User: A histidine sits on a strand of my target, the ASCH domain-containing protein from Ruminococcus bromii, two places along from a glutamate. I have a nanobody to try against it.

Target: MNNILISIKPQWCNLILNGRKTLEIRKSKPNLTTPFRCYIYCSEKNAQNPHHILEIHNSDGKIIKANGKVIGEFICDYIKEYRTELYESDGEYYENIREVWQSEDDSSEEEYRIIVSNDNGNLNHNEILQKSCLSLDELKKYVGLGDSHFFSWHISDFKLYDKPISIEKAPQTWCYCAKIKGEQNESDKKRSQ

Starting nanobody: EVQLVESGGGQVETGGSLRLSCQASGSTFSDYPMAWFRQRPGKEREFVATIYPLGVTITYGSSVKGRFTISRDNAKSTVYLQMNSLKPEDTAVYYCYAFKLGSESWGQGTQVTVSS

Predicted starting complex, target first:
Amino acid sequence: MNNILISIKPQWCNLILNGRKTLEIRKSKPNLTTPFRCYIYCSEKNAQNPHHILEIHNSDGKIIKANGKVIGEFICDYIKEYRTELYESDGEYYENIREVWQSEDDSSEEEYRIIVSNDNGNLNHNEILQKSCLSLDELKKYVGLGDSHFFSWHISDFKLYDKPISIEKAPQTWCYCAKIKGEQNESDKKRSQ
Amino acid sequence: EVQLVESGGGQVETGGSLRLSCQASGSTFSDYPMAWFRQRPGKEREFVATIYPLGVTITYGSSVKGRFTISRDNAKSTVYLQMNSLKPEDTAVYYCYAFKLGSESWGQGTQVTVSS
Repeated sequence: MNNILISIKPQWCNLILNGRKTLEIRKSKPNLTTPFRCYIYCSEKNAQNPHHILEIHNSDGKIIKANGKVIGEFICDYIKEYRTELYESDGEYYENIREVWQSEDDSSEEEYRIIVSNDNGNLNHNEILQKSCLSLDELKKYVGLGDSHFFSWHISDFKLYDKPISIEKAPQTWCYCAKIKGEQNESDKKRSQ
Repeated sequence: EVQLVESGGGQVETGGSLRLSCQASGSTFSDYPMAWFRQRPGKEREFVATIYPLGVTITYGSSVKGRFTISRDNAKSTVYLQMNSLKPEDTAVYYCYAFKLGSESWGQGTQVTVSS
């Protein structure tokens, strides 16, 4: 089975550990059918900043620095697609972010709803921001504006490894990978049967 | 400052079960990891279990994995330790611990005694 190895910065890893972040925002998605396994690599780029150190408790009760290692895994059980849009009304430019999906009533049709807008009569959906733990400004800066799209990868069944795993090469964003051998509990072996 | 009060300790026979509770003070209980540690006679404190905010991430010490279950109820500001299949070597004072950046908060401890 193909799996994903995904690089996530330490502060976002901490929010996943705490259960606050359940959506990961990416500009692309893998060519895989959900559900699929994602291994989390905690990136090193901010490890010199004490505010960006990821610390975990291991089974010996010690606090260890997990930066630069595969810290655990989750199941991505669904992905949602979003599109950014610029439009003009009465000489003013407006920005929308809309969620898009295939229509259940007509498989050739796309449906959408506006989740973020700066229009006067707008709808305001904070769920993506709350679950991704991104501010609107952070989201806009990451995804860009005008005629682009992005995806939310849902984080479910997160499991923290007792011993983070060293790897030879980390992806800049994410890559396909084989199953990474690490410590597994008995429930994981039972479920995989 | 967080104040922690453990309860539920006592004496039980080998193979028995106990459930420990730890009541925390303060409105920020849901923001930090909670843990159980224990101190066996003549030994240093050792790690038992940690539960992260919202209960999503849990870590166990190797000697208790599969027998103990940590849980939390954020509405009651309470963390629990369900101890099953107890052994004489589980005899210890069990301490509740709140993991906060830059500080440590310990409970007073509750005695668990497992008889042969």

Expert: Every structure and outcome here is computed, with effects on binding inferred from modelled complexes rather than measured. Numbering runs sequentially along each chain, not by an antibody scheme. Mutations are always in the binder and are made on the template, the best design so far. The starting nanobody has no reliable pose.

User: Does Thr57Asp/Phe99Tyr weaken or strengthen predicted binding?

Expert: Weakens. Neither the template nor this CDR2 and CDR3 mutant docks convincingly, so contacts cannot explain why.

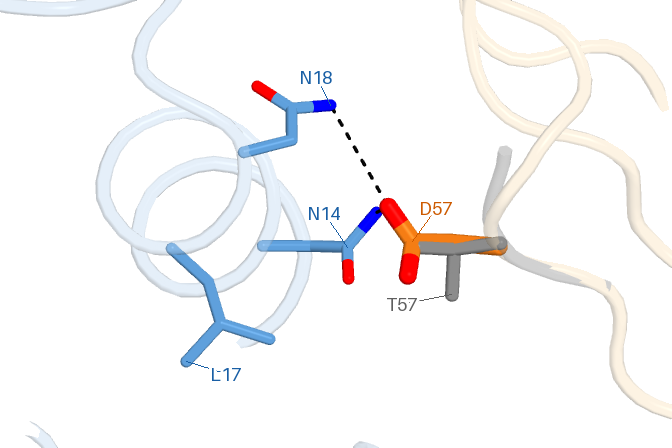
Thr57Asp near target Asn14, Leu17 and Asn18, with the old binder overlaid on the new pose, the old side chain gray, the new orange and target residues blue. Here and below, any dashes link polar atoms that lie close in one sampled model; the text goes by what most predictions agree on, which may be fewer bonds.

User: Tell me whether Pro53Gly/Phe99His gains or loses affinity.

Expert: It gains a great deal of predicted affinity, and a credible pose appears. In CDR2, the Gly53 backbone hydrogen-bonds to target Asn18, while in CDR3, His99 hydrogen-bonds to target Glu55. Glycine may free the loop, and histidine offers a polar group that phenylalanine lacks, but their shares cannot be separated. This becomes the template.

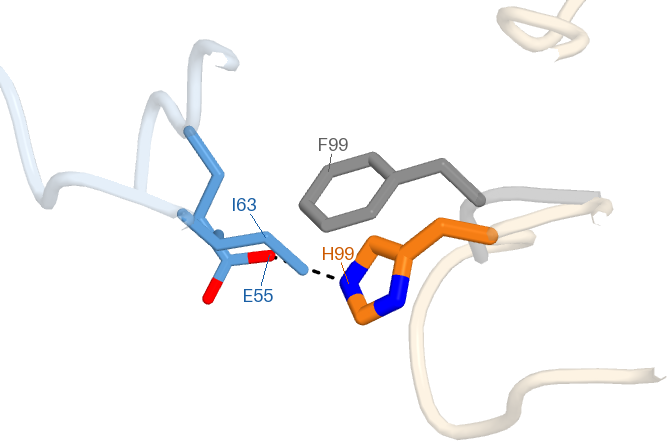
Phe99His near target Glu55 and Ile63, with the old binder overlaid on the new pose.

User: Is His99Arg harmful or helpful?

Expert: Helpful, the model suggests. The hydrogen bond to target Glu55 becomes a salt bridge, and arginine rests against that glutamate and target Ile63. A long, positive side chain seems to suit an acid with a hydrophobic neighbour. Binder Thr59 also meets target Ser59. Arg99 joins the template.

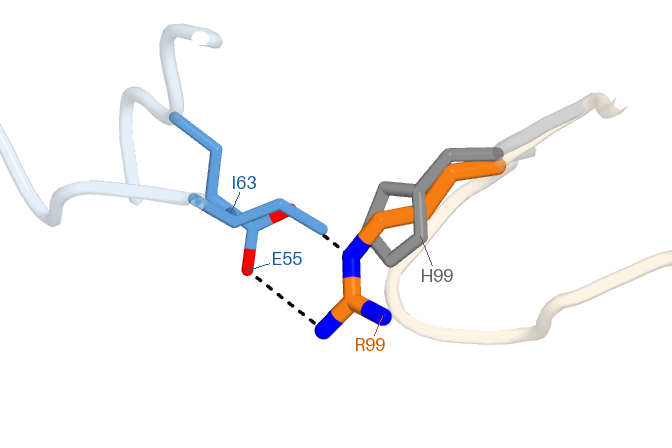
His99Arg with target Glu55 and Ile63.

User: Is Gly53Met predicted to strengthen or weaken binding?

Expert: Predicted to weaken it greatly. Glycine's backbone bonds to target Asn18, whereas with methionine no dependable pose remains. The loop may need glycine's small size or unusual backbone freedom.

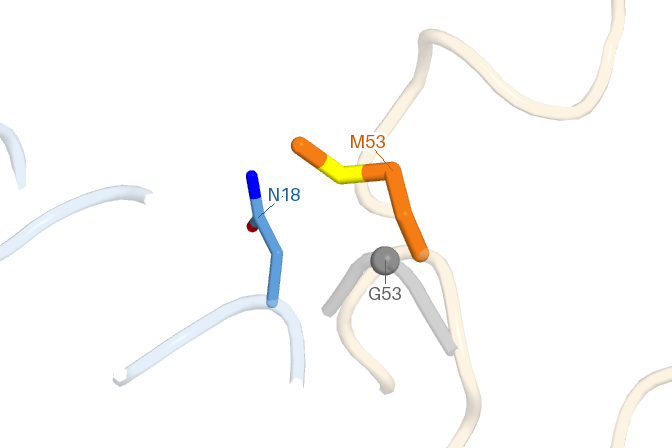
Gly53Met with target Asn18.

User: Does Leu54Val weaken or strengthen binding?

Expert: Weakens, in the prediction. This CDR2 residue keeps its backbone bond to target Asn18 and its contact with target Gly19, but loses target Arg20. Valine is probably too short to lie along the arginine.

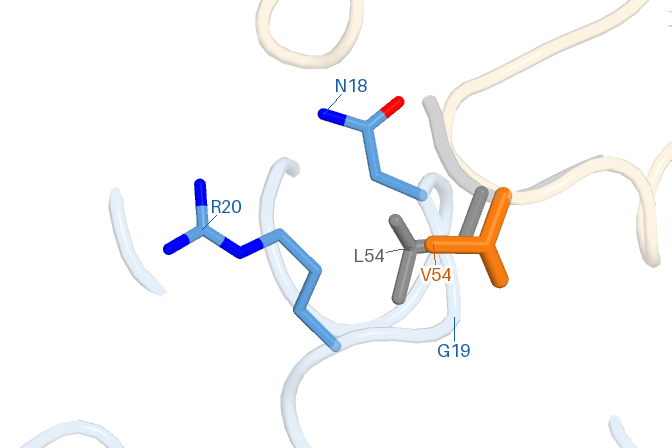
Leu54Val with target Asn18, Gly19 and Arg20.

User: Tell me whether Gly53Glu/Leu101Pro gains or loses affinity.

Expert: It loses much predicted affinity. Glu53 leans on target Asn18 without glycine's hydrogen bond, and Pro101 in CDR3 gives up leucine's contacts with target Pro50 and His51. Binder Arg99 also stops packing against target Glu55. Either mutation could be responsible.

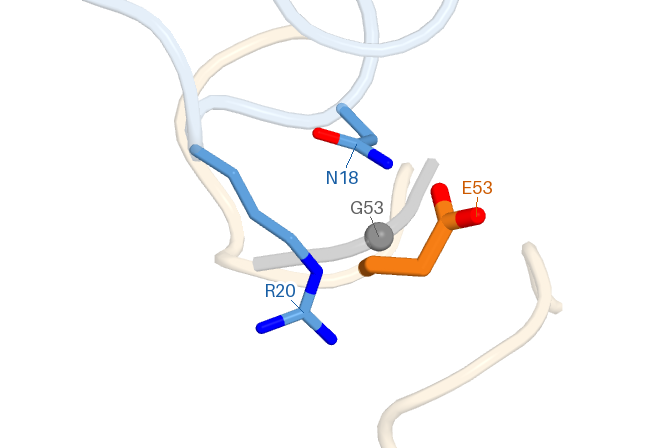
Gly53Glu with target Asn18 and Arg20.

User: Is Thr57Met harmful or helpful?

Expert: Harmful, by the prediction. Binder Thr57 touches target Leu17 and Leu160 and hydrogen-bonds to the Leu17 backbone. Methionine keeps both leucines and reaches target Phe158, but loses the bond. The extra hydrophobic contact apparently cannot replace a well-placed hydroxyl.

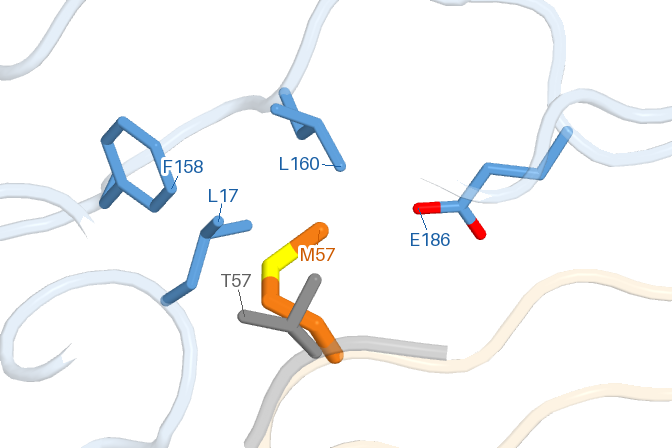
Thr57Met with target Leu17, Phe158, Leu160 and Glu186.

User: Is Gly53Gln/Arg99His predicted to strengthen or weaken binding?

Expert: Predicted to weaken it sharply. Gln53 touches target Asn18 but loses the backbone bond. His99 still meets target Ile63, but has a hydrogen bond to target Glu55 in place of the salt bridge. Histidine already trails arginine here, and glutamine likely adds to the cost.

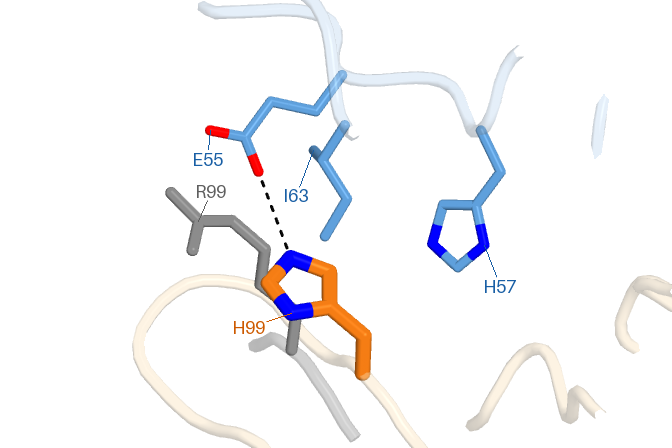
Arg99His with target Glu55, His57 and Ile63.

User: Does Leu54Phe/Leu101Tyr weaken or strengthen binding?

Expert: Weakens, as modelled. Phe54 holds target Asn18 and Arg20 but leaves Gly19, which binder Val56 now touches. Tyr101 keeps target His51 but loses Pro50. The flat rings may fit less snugly than the leucines, though neither is tested alone.

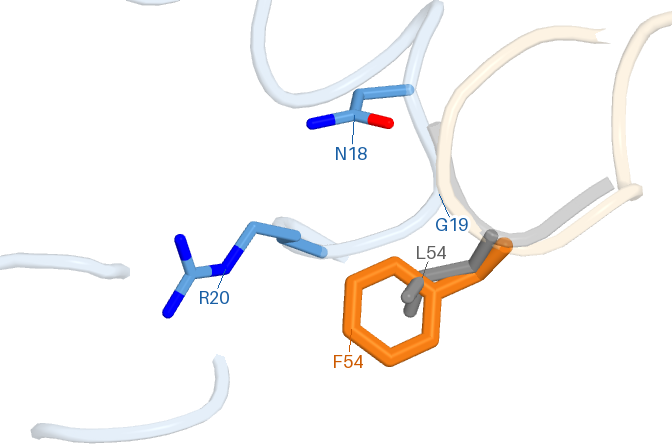
Leu54Phe with target Asn18, Gly19 and Arg20.

User: Tell me whether Asp31Tyr/Gly55Ser gains or loses affinity.

Expert: It loses predicted affinity by a wide margin. In CDR1, Asp31 forms a salt bridge with target Arg20. Tyrosine lies against that arginine and adds a backbone bond to target Asn18, but has no charge. Binder Gly55 only grazes Asn18, and serine makes no lasting contact. The lost charge pair is a plausible cause, although serine could also disturb CDR2.

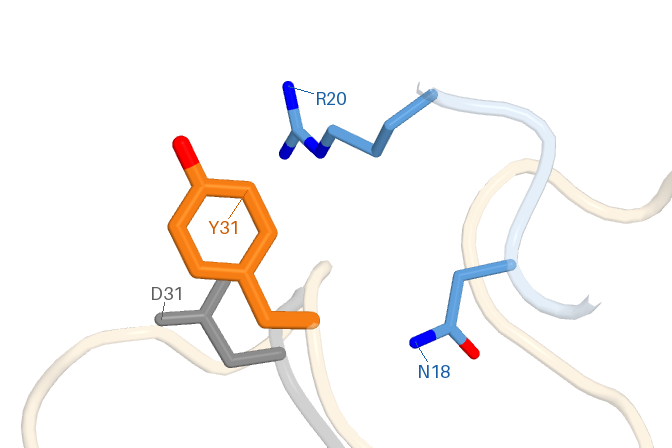
Asp31Tyr with target Asn18 and Arg20.

User: Is Thr50Ile/Glu104Thr harmful or helpful?

Expert: Helpful, according to the model. In CDR2, Ile50 stays against target His57 but gives up threonine's hydrogen bond to it. Binder Tyr97 now bonds to that histidine, and Arg99 packs against it instead of target Glu55, keeping its salt bridge. In CDR3, Glu104 only brushes target Ile63, and Thr104 has no stable contact. Better enclosure of the histidine may explain the gain, as may removing a negative charge. Both mutations enter the template.

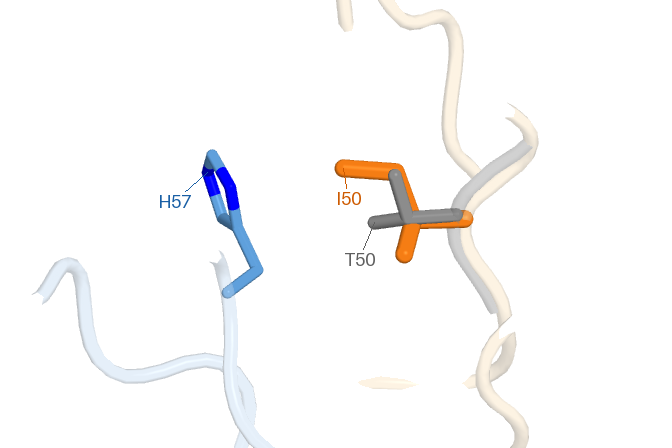
Thr50Ile with target His57.

User: Is Leu54Asp/Thr57Val predicted to strengthen or weaken binding?

Expert: Predicted to weaken it. Asp54 retains the backbone-to-backbone bond with target Asn18 but loses leucine's packing on target Gly19 and Arg20, and forms no salt bridge. Val57 touches target Leu17, Phe158 and Leu160 but lacks the hydroxyl for the Leu17 backbone. Both losses echo earlier single mutants.

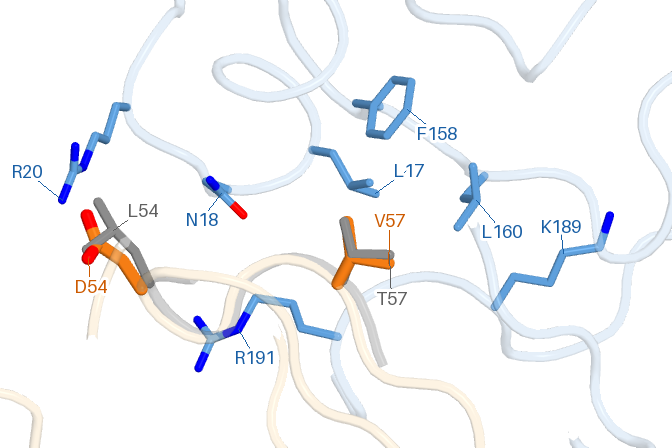
Thr57Val and Leu54Asp with target Leu17, Asn18, Arg20, Phe158, Leu160, Lys189 and Arg191.

User: Does Tyr52His/Arg99Tyr weaken or strengthen binding?

Expert: Weakens, and the predicted drop is large. In CDR2, Tyr52 lies on target Leu17 and Leu160 and hydrogen-bonds to the backbone of target His57. The shorter histidine keeps only Leu17. Tyr99 preserves the packing on target His57 and Ile63, but trades the salt bridge with Glu55 for a neutral hydrogen bond. Both changes may contribute.

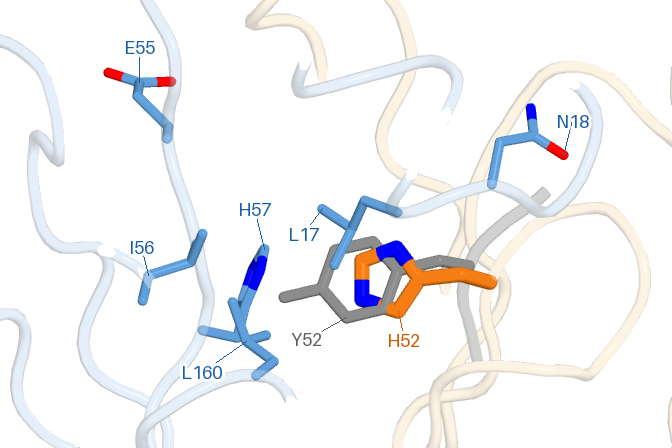
Tyr52His with target Leu17, Asn18, Glu55, Ile56, His57 and Leu160.

User: Tell me whether Tyr52Phe/Gly53Asp gains or loses affinity.

Expert: It loses predicted affinity heavily, and the pose becomes unreliable. Phenylalanine lacks the hydroxyl that reaches the backbone of target His57, and aspartate replaces the glycine bonded to target Asn18. Since Gly53Met alone also undoes the pose, this says little about the hydroxyl's worth.

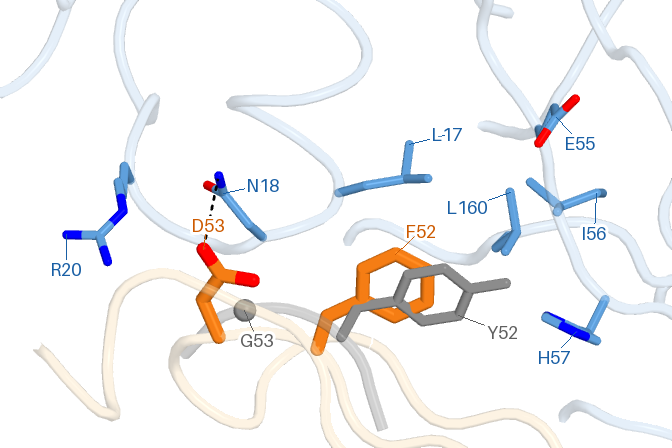
Tyr52Phe and Gly53Asp with target Leu17, Asn18, Arg20, Glu55, Ile56, His57 and Leu160.

User: Is Leu54Ile/Arg99Ile harmful or helpful?

Expert: Very harmful, the prediction says, with no trustworthy pose left. Ile99 cannot form arginine's salt bridge with target Glu55. Ile54 branches close to the backbone, like valine, and may fit target Gly19 and Arg20 less well than leucine does. Neither can be blamed alone.

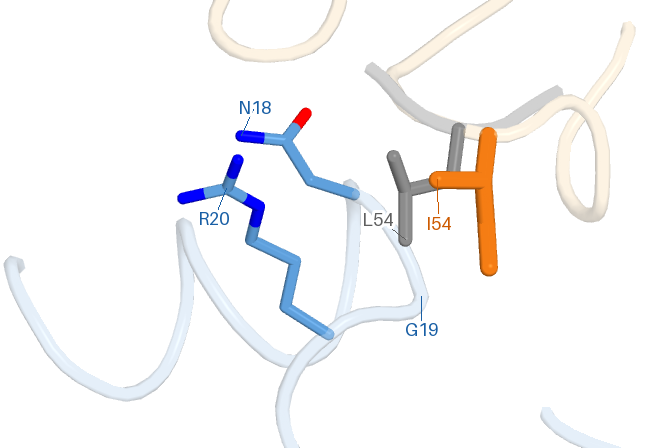
Leu54Ile with target Asn18, Gly19 and Arg20.

User: Which design is best overall, and what does this target want?

Expert: The best carries Thr50Ile/Pro53Gly/Phe99Arg/Glu104Thr. It has a confidently modelled interface and is predicted to bind far better than the start.

Final nanobody: EVQLVESGGGQVETGGSLRLSCQASGSTFSDYPMAWFRQRPGKEREFVAIIYGLGVTITYGSSVKGRFTISRDNAKSTVYLQMNSLKPEDTAVYYCYARKLGSTSWGQGTQVTVSS

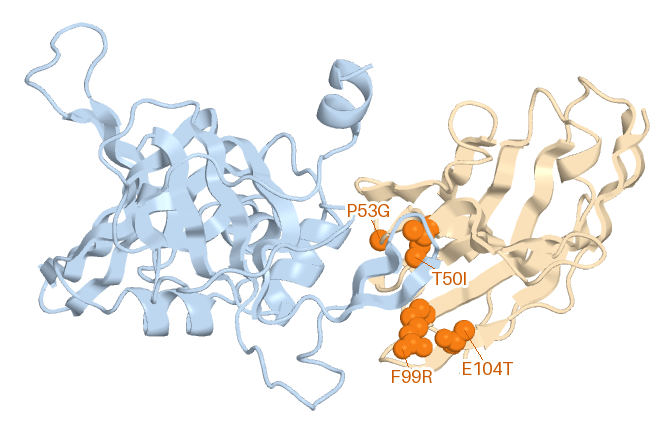
The whole final complex, with the target pale blue, the binder pale orange and side chains that differ from the start as orange spheres.

The predictions favor a CDR2 fitted closely to the target's stretch from Leu17 to Arg20. That means glycine at binder position 53, for a backbone bond to Asn18, and leucine at 54, to cover Gly19 and Arg20. Binder Tyr52 and Thr57 each combine packing on target Leu17 and Leu160 with a hydrogen bond to the target's backbone.

They also favor complementary charges, with binder Arg99 facing target Glu55 and, less certainly, binder Asp31 facing target Arg20. Binder Ile50, Tyr97 and Arg99 surround target His57, while binder Leu101 meets target His51 and framework Phe47 rests on target Ser59, Asp60 and Gly61.

They argue against anything larger than glycine at binder position 53, shorter or bulkier replacements for Leu54, a residue without the hydroxyl at 57, and an uncharged one at 99.